# Antibody Fv variants against a colicin-like immunity protein

The target was a self-protective colicin-like immunity protein from Oxalobacteraceae: MSEKLLRFVEEFLATESNAEVFADEFIKRWKKEGASGLALSDNPQLSEVLSSTFCLADMYNPDADRESYELDEHKLRVEIRKLIDGILLRSSA

The starting Fv, numbered sequentially along each chain: VH: EVQLVESGGGLVQPGGSLRLSCAASGFTSSPILIHWVRQAPGKGLEWVASILFQVSLASYADSVKGRFTISADTSKNTAYLQMNSLRAEDTAVYYCARQDIIYVGGGEVFVVIYWGQGTLVTVSS VL: DIQMTQSPSSLSASVGDRVTITCRASQSSSSYTVAWYQQKPGKAPKLLIYSTSYLQSGVPSRFSGSRSGTDFTLTISSLQPEDFATYYCQQNRRSPPPTFGQGTKVELK

Folding the sequences together gives this model.
Amino acid sequence: MSEKLLRFVEEFLATESNAEVFADEFIKRWKKEGASGLALSDNPQLSEVLSSTFCLADMYNPDADRESYELDEHKLRVEIRKLIDGILLRSSA
Amino acid sequence: EVQLVESGGGLVQPGGSLRLSCAASGFTSSPILIHWVRQAPGKGLEWVASILFQVSLASYADSVKGRFTISADTSKNTAYLQMNSLRAEDTAVYYCARQDIIYVGGGEVFVVIYWGQGTLVTVSS
Amino acid sequence: DIQMTQSPSSLSASVGDRVTITCRASQSSSSYTVAWYQQKPGKAPKLLIYSTSYLQSGVPSRFSGSRSGTDFTLTISSLQPEDFATYYCQQNRRSPPPTFGQGTKVELK
Repeated sequence: MSEKLLRFVEEFLATESNAEVFADEFIKRWKKEGASGLALSDNPQLSEVLSSTFCLADMYNPDADRESYELDEHKLRVEIRKLIDGILLRSSA
Repeated sequence: EVQLVESGGGLVQPGGSLRLSCAASGFTSSPILIHWVRQAPGKGLEWVASILFQVSLASYADSVKGRFTISADTSKNTAYLQMNSLRAEDTAVYYCARQDIIYVGGGEVFVVIYWGQGTLVTVSS
Repeated sequence: DIQMTQSPSSLSASVGDRVTITCRASQSSSSYTVAWYQQKPGKAPKLLIYSTSYLQSGVPSRFSGSRSGTDFTLTISSLQPEDFATYYCQQNRRSPPPTFGQGTKVELK
């Protein structure tokens, strides 16, 4: 189970931590869990959230030359929040 | 058997509208990314729009911004492309494509794997 | 903004020939990978190679992929009649967009 990786995401949302550091470290940890086989043990909902977070982190660009489909820090945090809130809503139902 | 099926193509006059659908069946998981990719007669593949399914985050090619809208119905595992203000240069076969993750010894790979057969949109006076 | 430039745009070859198609990325990064697709007339693209060098299930072993710097290569070691098609590379690091090369048409001589 990738619970530590999910907690890392939740910590990012709860703090003013650096978005570039978060995006780089999340991608690194996500790939490491895939390579070790840990990601294969995730339930489907967790897998979907972490995979979607990977896509968002991959679209993050800290620089001003950002393409229209790339994310700044604000948008990154907003979209990750939507993912986490979506899980909480489904779990409470 | 997993399958993507596009529908909604047809002949339309310039300035008209069409709505395309991409219905998924046989998959055990919800999609992560759905793309619309078009191919004009005798031409290459051109990305049109994408949606990150779980948050409905849409992205568009410059050539279609303001005219096309991609959306998703997560309860039906279906993506849509609303095409307004159509132009002759929008004439193409429109494919939907699903981008998924393959788990390999070197990590995860995020790749466009599944394609529908396409639906033809012809914009002609 | 990553652009993929394929070469050649077309080629003619005989059955049994070794065929090489190159796709060049506009920017260099060790994290970039490429997928290769085969498309026959009237059909959807079919995935051949992902992550630069991994063969998709069901694809013959005569297909292989490699990288040198910003150049990505698809090789068909011994061309077969069913390999007549158009081939596309696609950069698959950024999501979205999936950026495609312009295609390479392989014609049997």

All structures and effects on binding were computational predictions, not measurements.

## 1. Heavy V55D and heavy E108D

Introduced together, heavy V55D and E108D left predicted affinity about the same. In CDR-H2, V55 had packed against target K82 and L83. D55 hydrogen-bonded to both but brought its negative charge near target E79, effects that may have cancelled. In CDR-H3, the shorter D108 lost the contact E108 had made with target W30 and G34. Neither change was kept.

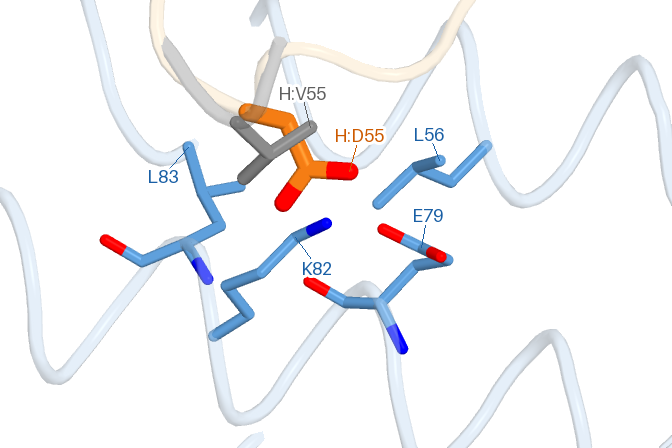
Heavy V55D with target L56, E79, K82 and L83, showing the old side chain in gray, the new in orange and target residues in blue. These views use one predicted model apiece and draw its polar contacts as dashes; a bond that most other predictions lack is treated as absent in the text.

## 2. Heavy Q54Y and heavy G107W

Predicted binding of the heavy Q54Y/G107W variant was far weaker than that of the running best. Q54 had grazed target E48, S52, L83 and R90, and G107 had brushed target G34 and A35. The variant could not be placed reliably. Either aromatic ring might have been too bulky, and both were dropped.

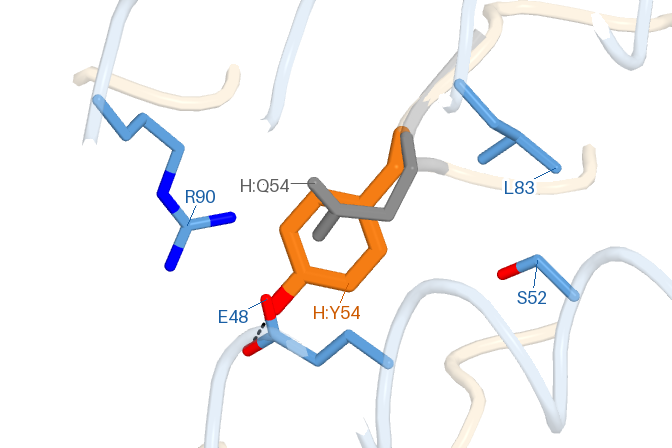
Heavy Q54Y with target E48, S52, L83 and R90.

## 3. Heavy I101V and light R94K

Heavy I101V with light R94K appeared to raise predicted affinity. The smaller V101 still rested against target W30. In CDR-L3, K94 preserved the salt bridge to target E70 and added a hydrogen bond to the target's D58 backbone, while heavy I32 gained contact with target E48. The credit could not be divided, and both changes entered the running best.

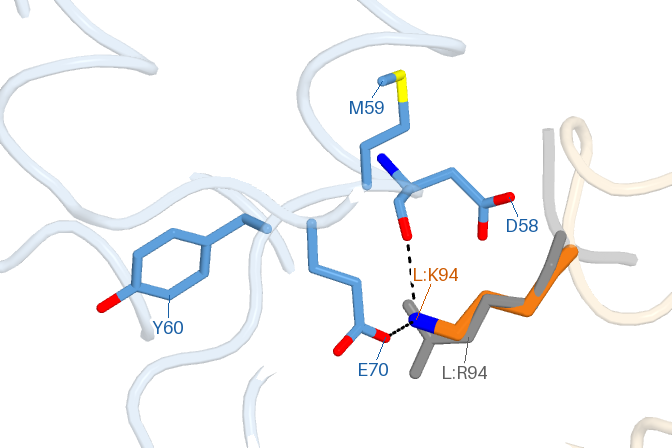
Light R94K with target D58, M59, Y60 and E70.

## 4. Heavy S29I

The heavy S29I variant was predicted to be a much worse binder than the running best. S29, in CDR-H1, had only skimmed target E48, yet isoleucine left no dependable binding pose. So faint a contact did not explain the loss, though the branched side chain may have disturbed the loop. Serine stayed.

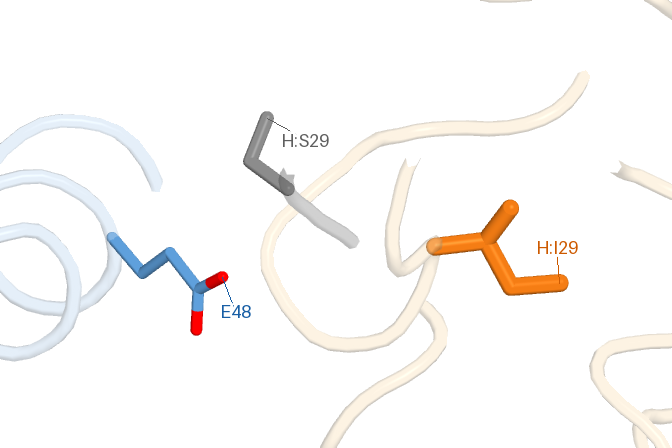
Heavy S29I, overlaid on the earlier pose, with target E48.

## 5. Heavy L52D

The computed reading on heavy L52D was a large loss in affinity. L52, in CDR-H2, had nestled against target S52, C55 and L56, and the variant found no convincing fit. Burying a carboxylate on this mostly nonpolar helical patch probably cost hydration without supplying a charge partner. Leucine was retained.

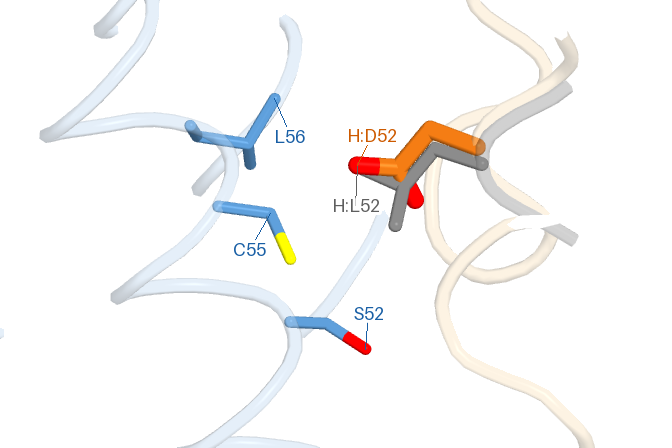
Heavy L52D, overlaid on the earlier pose, with target S52, C55 and L56.

## 6. Heavy L57R and light P96F

Together, heavy L57R and light P96F severely compromised predicted affinity. L57 had lain against target M59 and E79. R57 formed a salt bridge with E79 and reached target L71, but left M59 and approached the like-charged target K75. F96 kept proline's contact with target M59 and added Y69. Heavy I32 and Q54 also lost contacts. Repulsion or a loosened CDR-L3 may have outweighed the gains, and both changes were discarded.

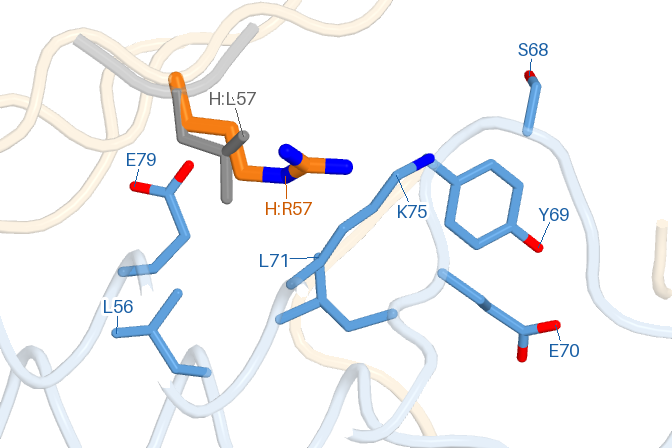
Heavy L57R with target residues including L71, K75 and E79.

## 7. Heavy G107E

For heavy G107E, modelled binding was stronger than that of the running best. Where glycine had brushed target G34 and A35, glutamate only grazed target K31, without a salt bridge. Heavy V101 gained target F54, and heavy Y103 traded target L40 for W30 and K31, although heavy I32 and L33 lost contacts. The benefit may have come from CDR-H3 resettling. E107 was carried forward.

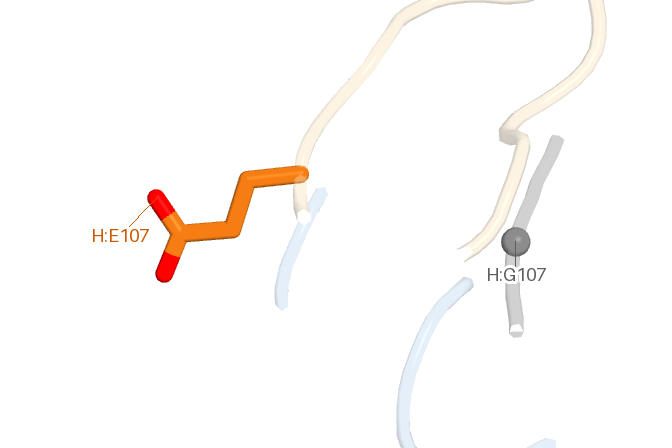
Heavy G107E with the old binder overlaid on the new pose and no target residue near enough to draw.

## 8. Heavy S29N and heavy E107D

Heavy S29N with E107D seemed to lower predicted affinity. N29 skimmed target E48 much as serine had, while the shorter D107 lost its slight contact with target K31. These small differences did not clearly explain the decline, and neither change was adopted.

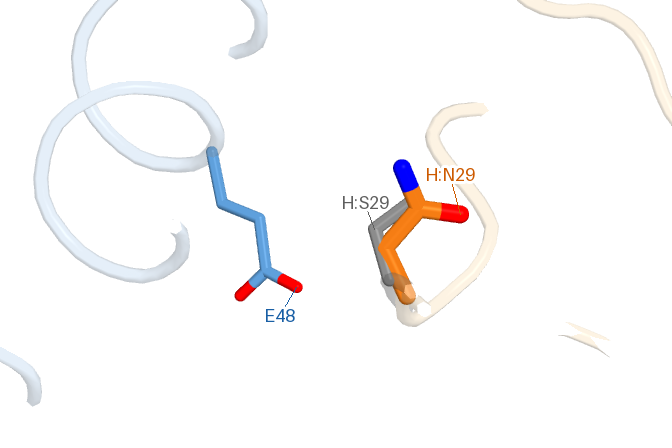
Heavy S29N with target E48.

## 9. Heavy V55T and heavy E107R

The heavy V55T/E107R variant was computed to bind far worse than the running best. V55 had packed against target K82 and L83, with a backbone hydrogen bond to K82, and E107 had lain near target K31. No reliable complex emerged. Arginine may have been repelled by K31, but the more polar T55 could also have contributed. Both were set aside.

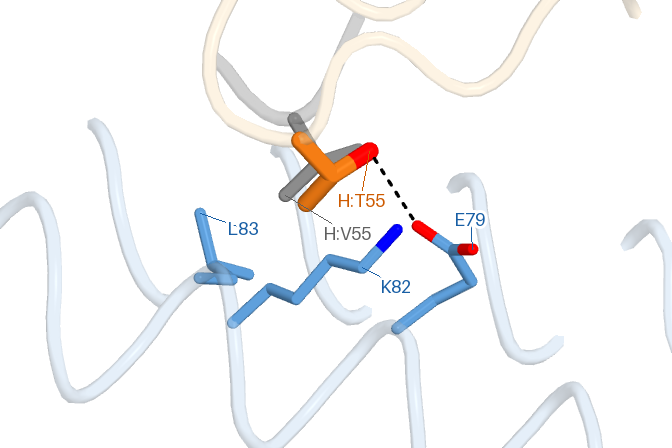
Heavy V55T with target E79, K82 and L83.

## 10. Heavy F53V and heavy E108L

The prediction for heavy F53V with E108L was a probable gain in affinity. Position 53 made no lasting target contact before or after. E108 had by then lost its contacts, whereas L108 packed against target W30 and L38 and formed a main-chain hydrogen bond with target K31. Heavy F110 picked up target C55, while heavy V55, V101 and Y103 gave up contacts. Leucine plausibly suited this hydrophobic surface, though its effect was not isolated. Both changes joined the running best.

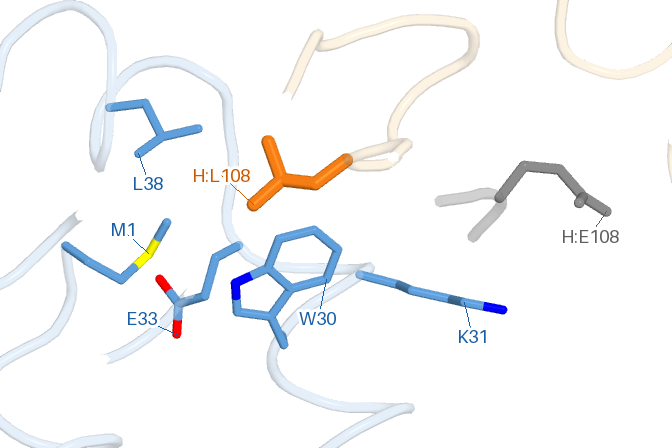
Heavy E108L with target M1, W30, K31, E33 and L38, the old binder overlaid on the new pose.

## 11. Heavy V109I and light P96R

Introducing heavy V109I and light P96R reduced predicted affinity. Neither residue at heavy 109 held a target contact. R96 gave up proline's packing on target M59, instead touching target Y69, hydrogen-bonding to the D58 backbone and forming a salt bridge with E70. Light K94 lost its own bridge to E70 and neared target K31, so arginine seemingly just displaced an existing partner. Neither change was kept.

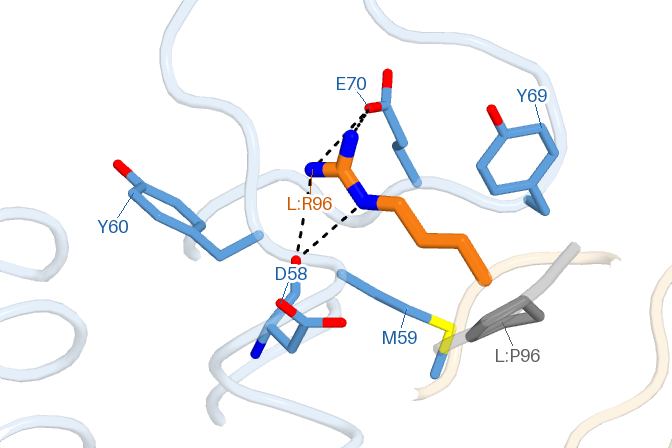
Light P96R with target D58, M59, Y60, Y69 and E70.

## 12. Heavy Q99D and light N92R

With heavy Q99D and light N92R, predicted binding surpassed that of the running best. Neither position engaged the target before or after, but heavy Q54 gained packing on target E48, and heavy L108 on target K31 and L40. Any effect was presumably indirect, perhaps through the shapes of CDR-H3 and CDR-L3. Both changes were carried forward.

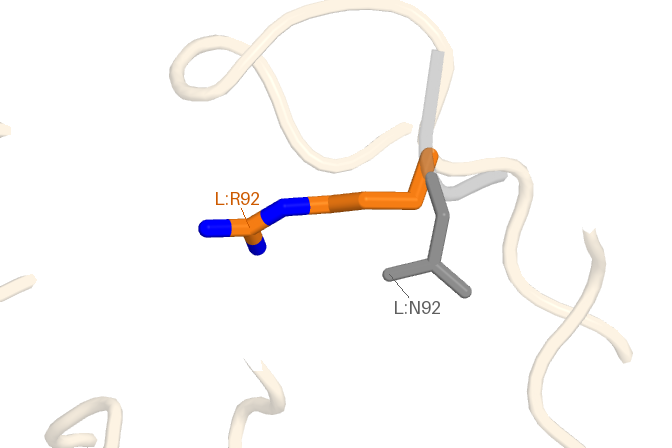
Light N92R, with no target residue near enough to draw.

## 13. Heavy V55I and light K94R

Heavy V55I with light K94R seemed to leave predicted affinity where it was. I55 extended valine's packing on target K82 and L83 to L56 and E79. R94 kept the salt bridge to target E70 and hydrogen-bonded to the D58 and Y60 backbone, while heavy S30 lost a backbone hydrogen bond to target E48. The running best stood.

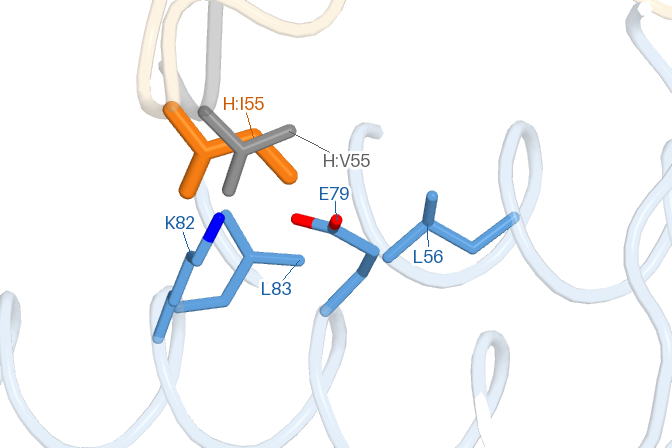
Heavy V55I with target L56, E79, K82 and L83.

## 14. Heavy E107D

The heavy E107D variant was modelled as about as good a binder as the running best. Like E107, D107 packed against target K31. It added a salt bridge to target K32, which heavy G106 also hydrogen-bonded through its backbone. These bonds may have been too exposed to water to add much. Glutamate stayed.

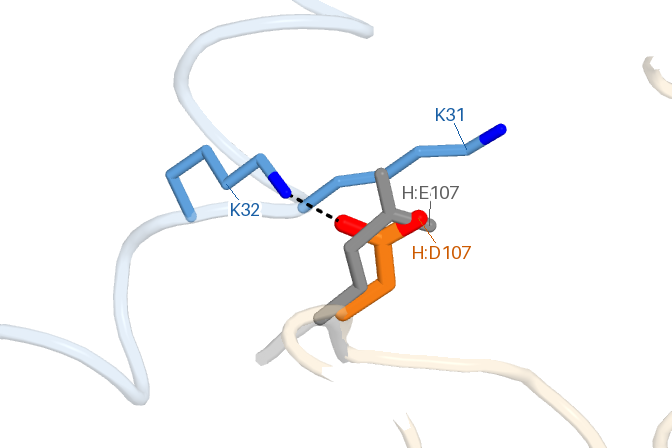
Heavy E107D with target K31 and K32.

## 15. Heavy V55K and light K94H

The computed verdict on heavy V55K with light K94H was a steep loss in affinity. V55 had rested on target K82 and L83, and K94 had paired with target E70. The variant had no trustworthy pose. K55 may have repelled K82, or the mostly neutral histidine may have forfeited the salt bridge. Both were rejected.

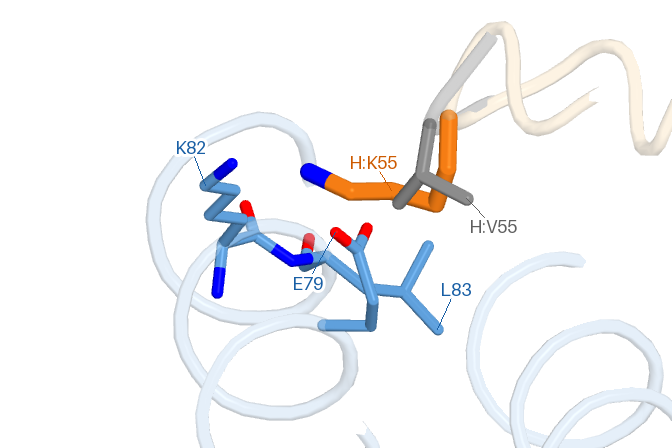
Heavy V55K with target E79, K82 and L83.

## The overall best design

Variant 12 was the overall best, with a confidently modelled interface and far better predicted binding than the start. It carried heavy F53V, Q99D, I101V, G107E and E108L, with light N92R and R94K.

Its sequence: VH: EVQLVESGGGLVQPGGSLRLSCAASGFTSSPILIHWVRQAPGKGLEWVASILVQVSLASYADSVKGRFTISADTSKNTAYLQMNSLRAEDTAVYYCARDDVIYVGGELVFVVIYWGQGTLVTVSS VL: DIQMTQSPSSLSASVGDRVTITCRASQSSSSYTVAWYQQKPGKAPKLLIYSTSYLQSGVPSRFSGSRSGTDFTLTISSLQPEDFATYYCQQRRKSPPPTFGQGTKVELK

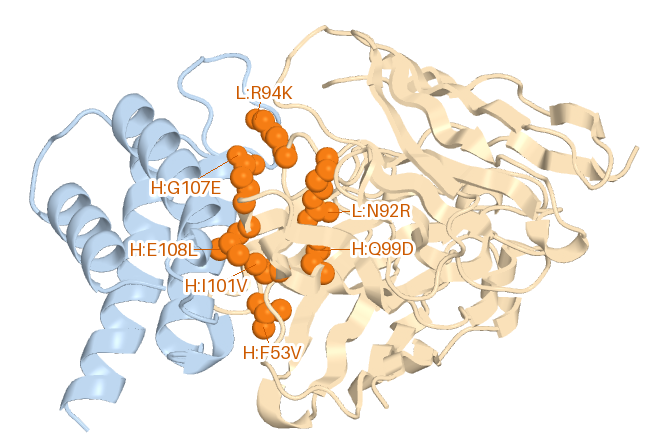
The final complex, with the target pale blue, the binder pale orange and side chains differing from the start as orange spheres.

## What the predictions favored

The predictions favored hydrophobic side chains on the target's helices: heavy L52 on S52, C55 and L56, heavy V101, L108 and F110 around W30, and valine or isoleucine at heavy 55 against K82 and L83, where aspartate was also tolerated. Light P96 and P97 covered target M59 and Y69.

Among polar contacts, they favored lysine or arginine at light 94 for target E70, and either acidic residue at heavy 107 near target K31. Heavy S30 and Q54 hydrogen-bonded to target E48, and light S95 to target D58.

The clearest changes to avoid were aspartate at heavy 52 and isoleucine at heavy 29. Evidence from paired changes also argued, less firmly, against aromatics at heavy 54 or 107, replacing light P96, and positive charges at heavy 55, 57 or 107, near the target's lysines.